The target was an SseB family protein from Alphaproteobacteria.

Target sequence: MLRRTLLISALAAAATPALAQTPPSTLQPIEPRSALERAFLAAYRSEAMRPAFREEFLESSVLLVTASSARDAPPRLTPVPGGQTAMIFTTAALLERRLGPATPRVAMNGRAALMRVRENHVVINVGYEPMLVLDSEGISGFLGIPPSPNAAGPAQ

Starting binder sequence: MSWDDKNKFHKIPKKQYEEIVKYVAEQLKKKKDDDDEDDPWKELKLLLKKIFEEAMKEKKKRKEEKKKKKQ

All structures and changes in binding described here were predicted by computation, not observed in experiments.

## Mutant 1: Along the second helix

The starting binder, the first baseline, received Glu43 to Asp, Glu53 to Leu, Met56 to Glu and Lys59 to Leu. Glu43 and Lys59 had formed salt bridges with target Arg98 and Asp135, while Glu53 and Met56 lay against target Pro81. Carrying these replacements, the binder was probably weaker than the baseline. No reliable complex emerged. Leucine could not keep the Asp135 salt bridge, but its share of the loss was unknown.

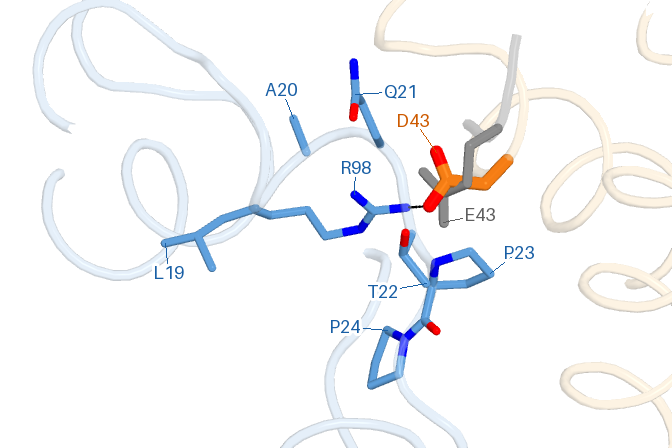
Glu43 to Asp near target Pro23 and Arg98, with the old side chain gray, the new one orange and target residues blue. In every panel, a dashed line is a polar contact in that particular model; the description keeps to bonds found in a majority of the models.

## Mutant 2: Positions 40 to 44

Pro40 to Ala, Trp41 to Tyr, Glu43 to Ile and Leu44 to Lys were combined. Pro40 had grazed target Leu19, and Glu43 paired with target Arg98; Trp41 rested on the target's Arg76, Leu99 and Thr103, and Leu44 on its Met87, Leu99 and Val126. The set was a predicted loss for binding. Its placement was uncertain, though removing an acid and adding a lysine near target arginines may have been unfavorable.

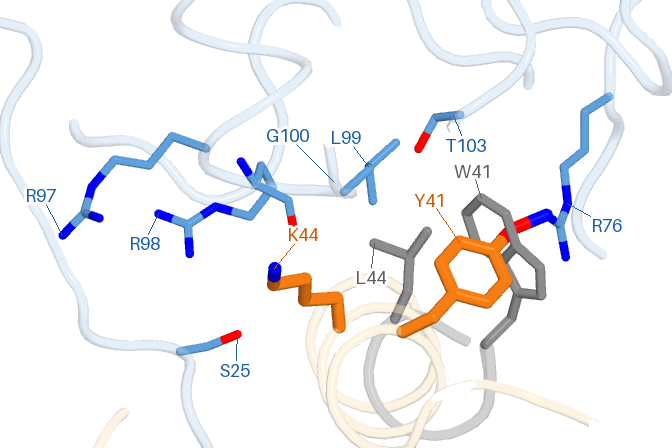
Leu44 to Lys and Trp41 to Tyr near target Arg76, Arg98 and Leu99.

## Mutant 3: Positions 45, 48 and 53

The replacements were Lys45 to Arg, Leu48 to Ile and Glu53 to Asp. On the target, Lys45 had touched Thr78 near the like-charged Arg76, Leu48 met Thr78 and Thr85, and Glu53 met Pro81. With these in place, the binder was likely poorer than the baseline. No dependable structure was obtained. Isoleucine and aspartate both suit helices less than the residues they replaced, which may have mattered.

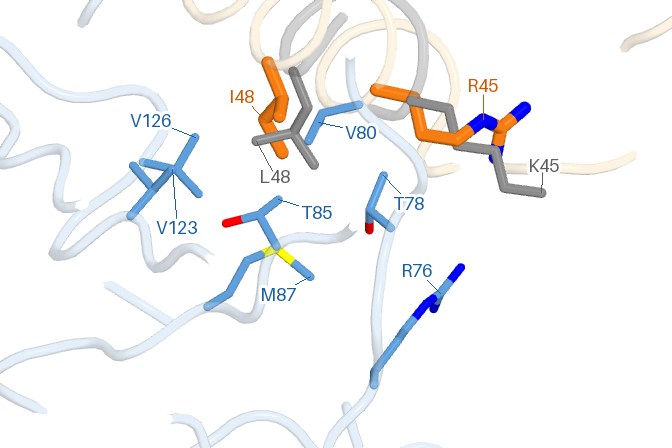
Leu48 to Ile and Lys45 to Arg near target Arg76, Thr78 and Thr85.

## Mutant 4: Positions 8, 43 and 48

This mutant joined Lys8 to Trp, Glu43 to Gln and Leu48 to Trp. Lys8 had brushed target Leu132 and Val133, Glu43 paired with target Arg98, and Leu48 sat on target Thr78 and Thr85. The sequence was predicted to bind much more loosely. It could not be positioned with confidence; an indole at 48 may have been too bulky for that surface.

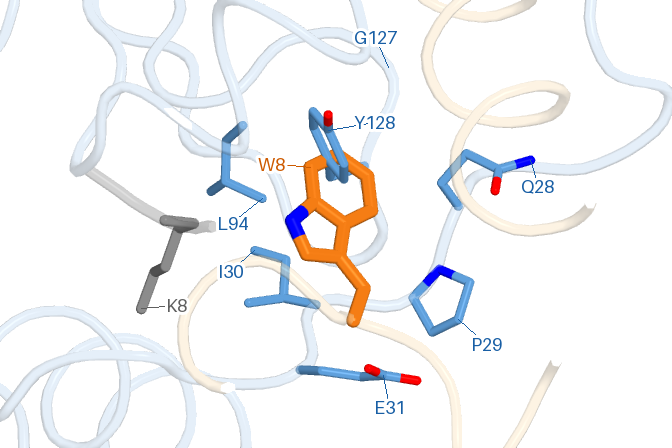
Lys8 to Trp, overlaid on the baseline pose, with target Ile30, Gly127 and Tyr128.

## Mutant 5: Asn7

Asn7, a binder loop residue in slight contact with target Arg50, was changed to Val. With this replacement, recognition of the target was expected to continue about unaltered. Valine settled against target Gly141 and Phe142, but the nonpolar contact apparently added little. The starting design remained the baseline.

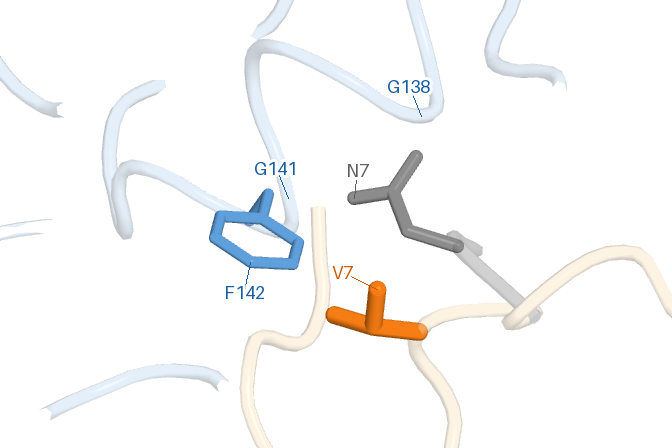
Asn7 to Val near target Gly141 and Phe142, with the old binder overlaid on the new pose.

## Mutant 6: Trp3

Trp3 to Phe altered a binder ring that lay on target Arg54, Gly141 and Phe142. This variant was essentially no different from the baseline in predicted binding. The smaller ring only skimmed the same residues, suggesting that close packing here was dispensable.

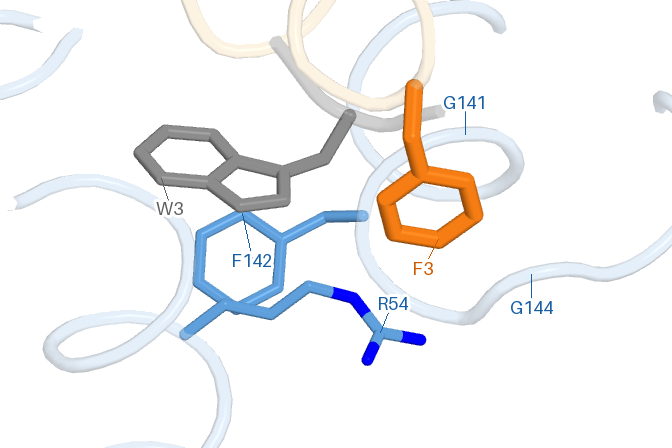
Trp3 to Phe near target Arg54 and Phe142, with the old binder overlaid on the new pose.

## Mutant 7: Loop and second helix

Lys8 to Arg and Phe9 to Tyr accompanied Leu47 to Lys and Glu53 to Asp. Phe9 had nestled among target Phe40, Ala43, Arg50, Phe53 and Leu132, and Glu53 touched target Pro81; Lys8 and Leu47 made only glancing contacts. Carrying all four, the binder was probably far weaker than the baseline. No trustworthy complex resulted. Burying a hydroxyl in the largely nonpolar pocket around position 9 was one possible cost.

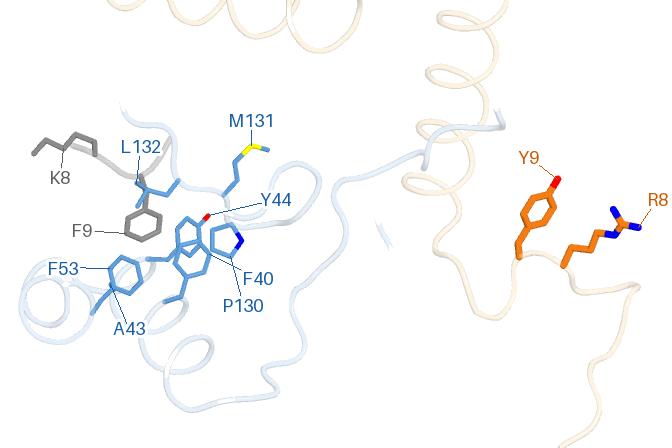
Phe9 to Tyr and Lys8 to Arg, overlaid on the baseline pose, near target Phe40, Phe53 and Leu132.

## Mutant 8: Positions 7, 40 and 44

Asn7 to Ile, Pro40 to Lys and Leu44 to Glu came together. Asn7 and Pro40 had hardly reached the target, whereas Leu44 lay on its Met87, Leu99 and Val126. The combination was roughly neutral for predicted binding and was not kept.

The binder shifted. Ile7 packed against target Arg50, Leu132 and Phe142, and Lys40 hydrogen-bonded to target Thr103 and the Leu99 backbone. Glu44 took over the salt bridge to target Arg98 from Glu43, while Met56 left target Pro81. Gains and losses may have canceled.

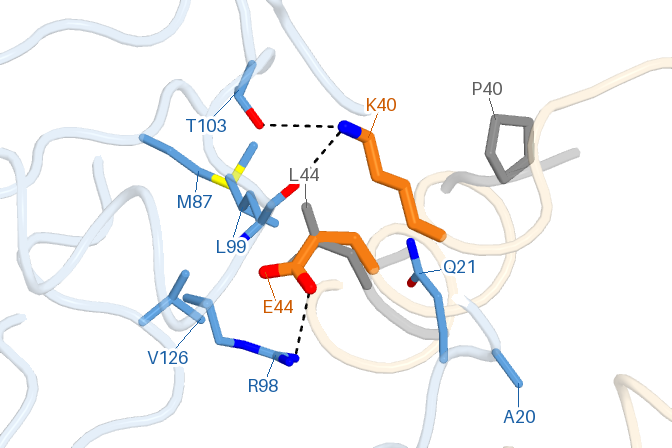
Leu44 to Glu and Pro40 to Lys near target Arg98, Leu99 and Thr103.

## Mutant 9: Glu53

Glu53 to Arg reversed the charge of a binder residue resting on target Pro81. With arginine there, the binder was likely on par with the baseline. The proline contact persisted, presumably because it relied on the side chain's hydrocarbon stem rather than its charge.

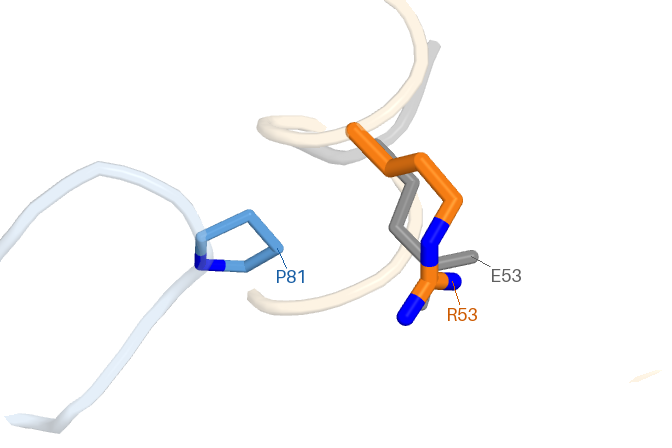
Glu53 to Arg beside target Pro81.

## Mutant 10: Met1

Met1 to Pro changed the binder's first residue, which had grazed target Glu137 and Gly141. The sequence containing it was modelled as binding about as tightly as before. Proline made no lasting contact, consistent with a terminus that contributed little.

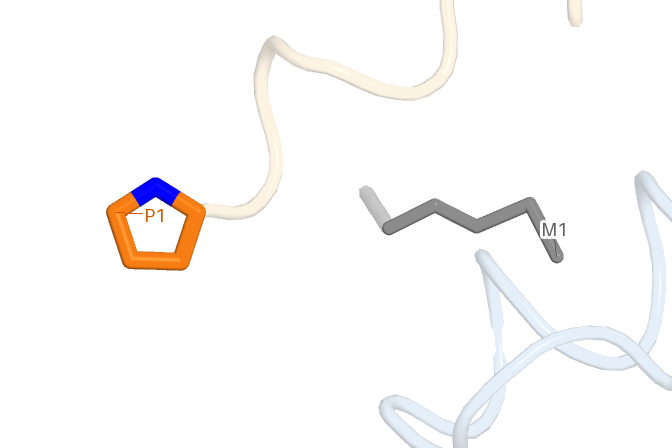
Met1 to Pro, with the old binder overlaid on the new pose and no target residue close enough to draw.

## Mutant 11: Phe9

Phe9 to Leu removed the binder's ring from the pocket lined by target Phe40, Ala43, Arg50, Phe53 and Leu132. After this replacement, recognition was expected to remain much the same. Yet Leu9 found no stable contact, and the binder moved, losing the Glu43 salt bridge and bringing Glu18 against target Ser25. The contacts did not explain this tolerance.

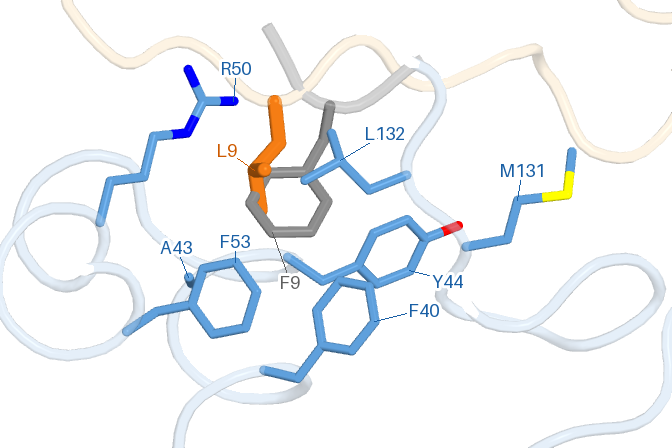
Phe9 to Leu near target Phe40, Phe53 and Leu132.

## Mutant 12: Positions 8, 11 and 17

The starting design next received Lys8 to Pro, Lys11 to Tyr and Tyr17 to Trp. Lys8 had brushed target Leu132 and Val133, Lys11 lay on target Tyr44, and Tyr17 on target Leu27. This variant was a stronger predicted binder and became the baseline.

In a shifted pose lacking the Glu43 salt bridge, Trp17 spread over target Thr26, Leu27, Gly127 and Met131. Tyr11 set a ring against target Tyr44, and Pro8 touched the target only lightly. Broader aromatic packing or a stiffer loop could have helped, but no replacement was isolated.

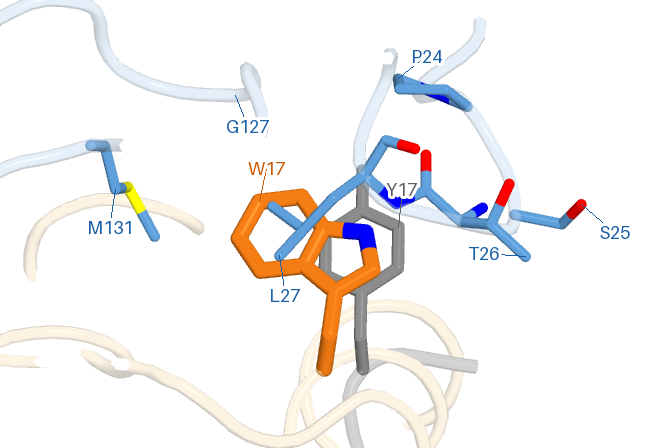
Tyr17 to Trp near target Thr26, Leu27, Gly127 and Met131.

## Mutant 13: Loop and first helix

Tyr11 to Met, Ile12 to Trp, Trp17 to Met and Val21 to Tyr were combined. On the target, Tyr11 had touched Tyr44, Ile12 Met131, Trp17 the patch around Leu27, and Val21 Pro24 and Ser25. Carrying these, the binder was probably no different from the baseline, which stayed in place.

Met11 reached target Phe40, Ala43 and Phe53 as well, and Trp12 stayed on target Met131. Met17 covered less, but Tyr21 extended to target Thr26, Leu27 and Gly127, perhaps compensating for the missing indole.

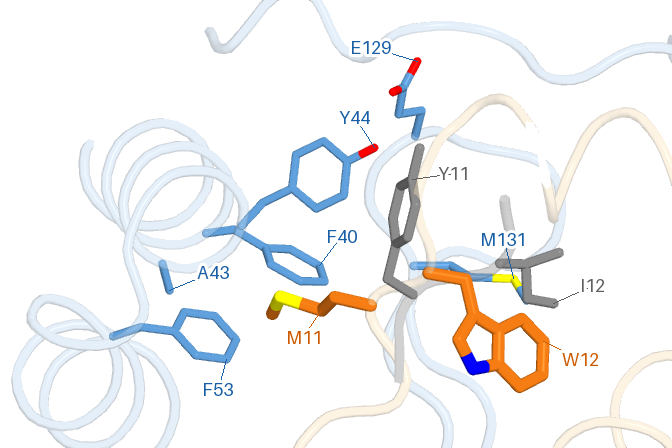
Tyr11 to Met and Ile12 to Trp near target Phe40, Tyr44 and Met131.

## Mutant 14: Positions 11, 43, 48 and 51

The replacements were Tyr11 to Arg, Glu43 to Asp, Leu48 to Phe and Ile51 to Tyr. Tyr11 had met target Tyr44 and Glu43 target Pro23; Leu48 lay on the target's Thr78, Thr85 and Val123, and Ile51 on its Met131. The set was a large predicted loss for binding. No convincing arrangement was found, possibly because rings on successive helical turns crowded the interface.

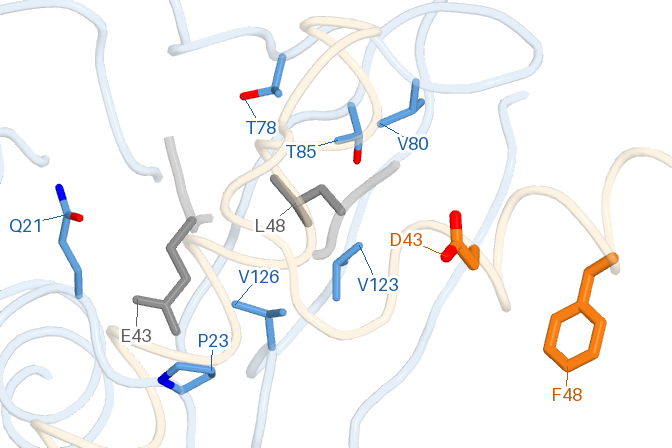
Leu48 to Phe and Glu43 to Asp, overlaid on the baseline pose, near target Pro23, Thr85 and Val123.

## Mutant 15: Positions 4, 10, 52 and 60

Asp4 to Asn, His10 to Ile, Phe52 to Val and Lys60 to Arg were made together. His10 had rested on target Val133, and Phe52 on target Val80, Thr85, His121, Val123 and Val133; the other two had no steady partners. With these in place, the binder was likely better than the baseline, and all four were carried forward.

Ile10 formed a backbone hydrogen bond with target Val133, plausibly because β-branched residues favor an extended chain. Val52 retained target Val80, Thr85 and His121, while Leu48 reached target Met87 and Ala55 reached target Val133, suggesting that the helix seated more closely. Asn4 and Arg60 stayed free of stable contacts. Credit could not be apportioned.

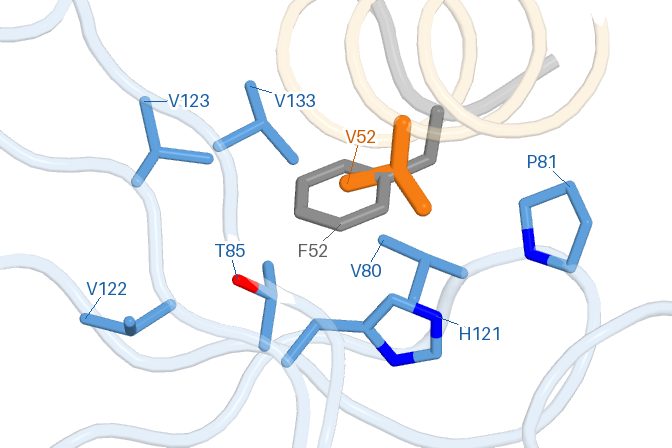
Phe52 to Val near target Val80, Thr85 and His121.

## Mutant 16: Positions 10, 41, 52 and 55

This mutant carried Ile10 to Phe, Trp41 to Gln, Val52 to Leu and Ala55 to Gln. Ile10 and Ala55 had engaged target Val133, Trp41 target Arg76, and Val52 target Val80, Thr85 and His121. The sequence was predicted to bind far more loosely.

Phe10 and Gln55 both touched target Val133, but the backbone hydrogen bond was gone. Gln41 scarcely reached target Arg76, and Leu52 lost target Thr85. Several anchors had apparently loosened at once.

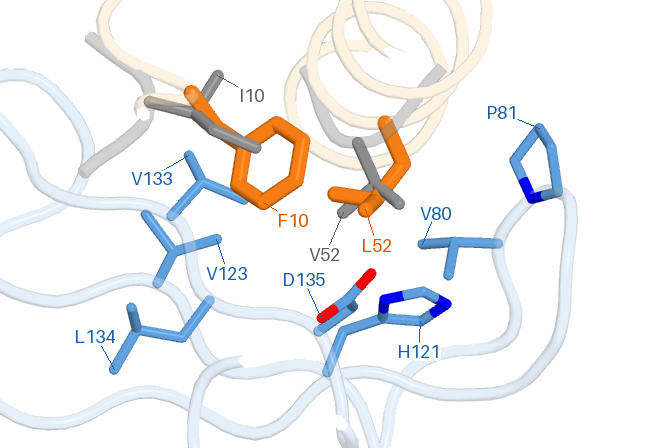
Val52 to Leu and Ile10 to Phe near target Val80, His121 and Val133.

## Mutant 17: Positions 10, 14, 18 and 59

Ile10 to Asp, Lys14 to Leu, Glu18 to Asn and Lys59 to Arg were combined. Ile10 had hydrogen-bonded to target Val133, Lys59 paired with target Asp135 and Glu137, and Lys14 and Glu18 lay at the fringe. With these replacements, recognition was expected to deteriorate.

Asp10 lost the backbone bond, and Arg59 kept its salt bridge only to target Asp135; Leu14 and Asn18 remained marginal. A carboxylate probably suited the nonpolar stretch around target Val133 poorly, though it was not tested alone.

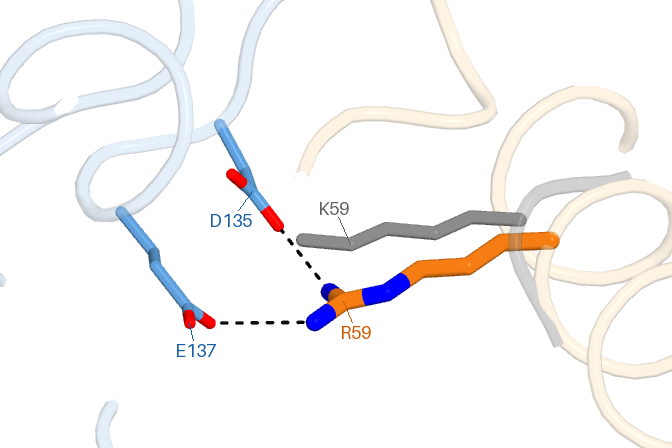
Lys59 to Arg near target Asp135 and Glu137.

## Mutant 18: Ile51

Ile51 to Phe enlarged a binder side chain lying on target Met131. This variant was a much weaker predicted binder than the baseline. The ring kept that contact and added target Val126, so the contacts alone did not explain the loss. The site may have had too little room for a rigid ring, in keeping with the poor showing of the mutant containing Tyr51.

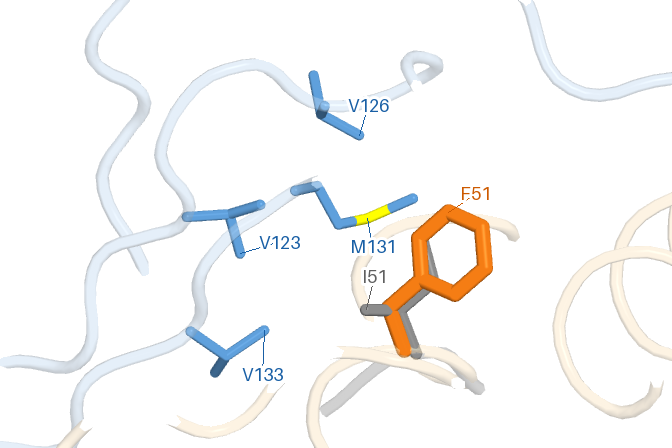
Ile51 to Phe near target Val126 and Met131.

## Mutant 19: Trp17

Trp17 to Tyr restored the binder's original residue. The indole had covered target Thr26, Leu27, Gly127 and Met131 and hydrogen-bonded to the backbone of target Pro24. Carrying tyrosine, the binder was probably stronger than the baseline, and the replacement was kept.

Tyr17 covered the same patch without that bond, while Glu18 gained a hydrogen bond to target Thr26 and Ile10 packed onto target Val133. The smaller ring may have let its neighbors settle. Mutant 12's gain therefore may have owed more to Pro8 or Tyr11 than to tryptophan.

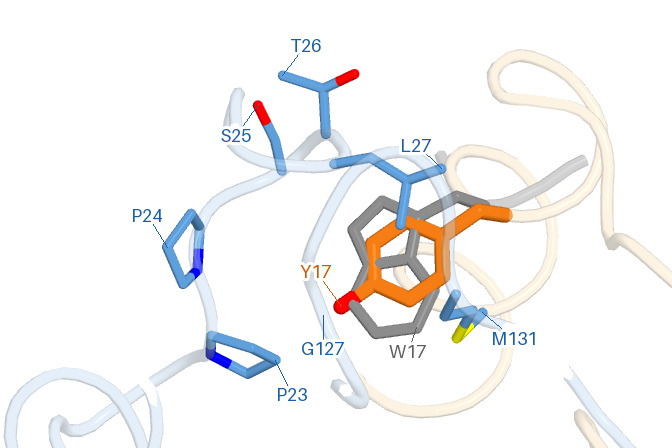
Trp17 to Tyr near target Pro24, Thr26, Leu27 and Met131.

## The resulting design

Mutant 19 was the best overall, with a confidently modelled interface and far better predicted binding than the start. It retained Asp4 to Asn, Lys8 to Pro, His10 to Ile, Lys11 to Tyr, Phe52 to Val and Lys60 to Arg.

Final binder sequence: MSWNDKNPFIYIPKKQYEEIVKYVAEQLKKKKDDDDEDDPWKELKLLLKKIVEEAMKEKRKRKEEKKKKKQ

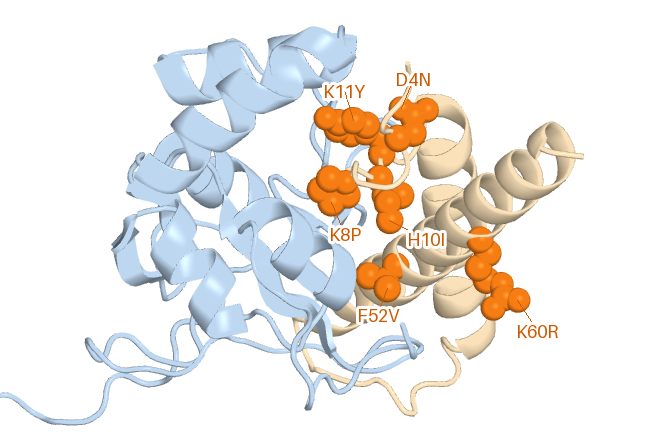
The final complex, with the target pale blue, the binder pale orange and side chains that differ from the start as orange spheres.

The predictions favored a binder loop running along target Met131 to Val133, with β-branched Ile10 bonding backbone to backbone and Tyr11 against target Tyr44. Phe9 filled the neighboring pocket, although leucine was tolerated earlier. On the first helix, tyrosine was preferred to tryptophan at 17, over target Leu27.

On the second helix, they favored compact aliphatic residues facing the target's strands: Leu48, Ile51, Val52 and Ala55. These were flanked by Trp41 on target Arg76, Leu44 on target Met87 and Leu99, and Lys59 pairing with target Asp135 and Glu137. Binder positions 1, 3, 7 and 53 tolerated the single replacements tried.

The clearest thing to avoid was an aromatic ring at binder position 51. Rings at 48, Phe or Asp at 10, and Tyr at 9 also appeared disfavored, though only in combination with other replacements.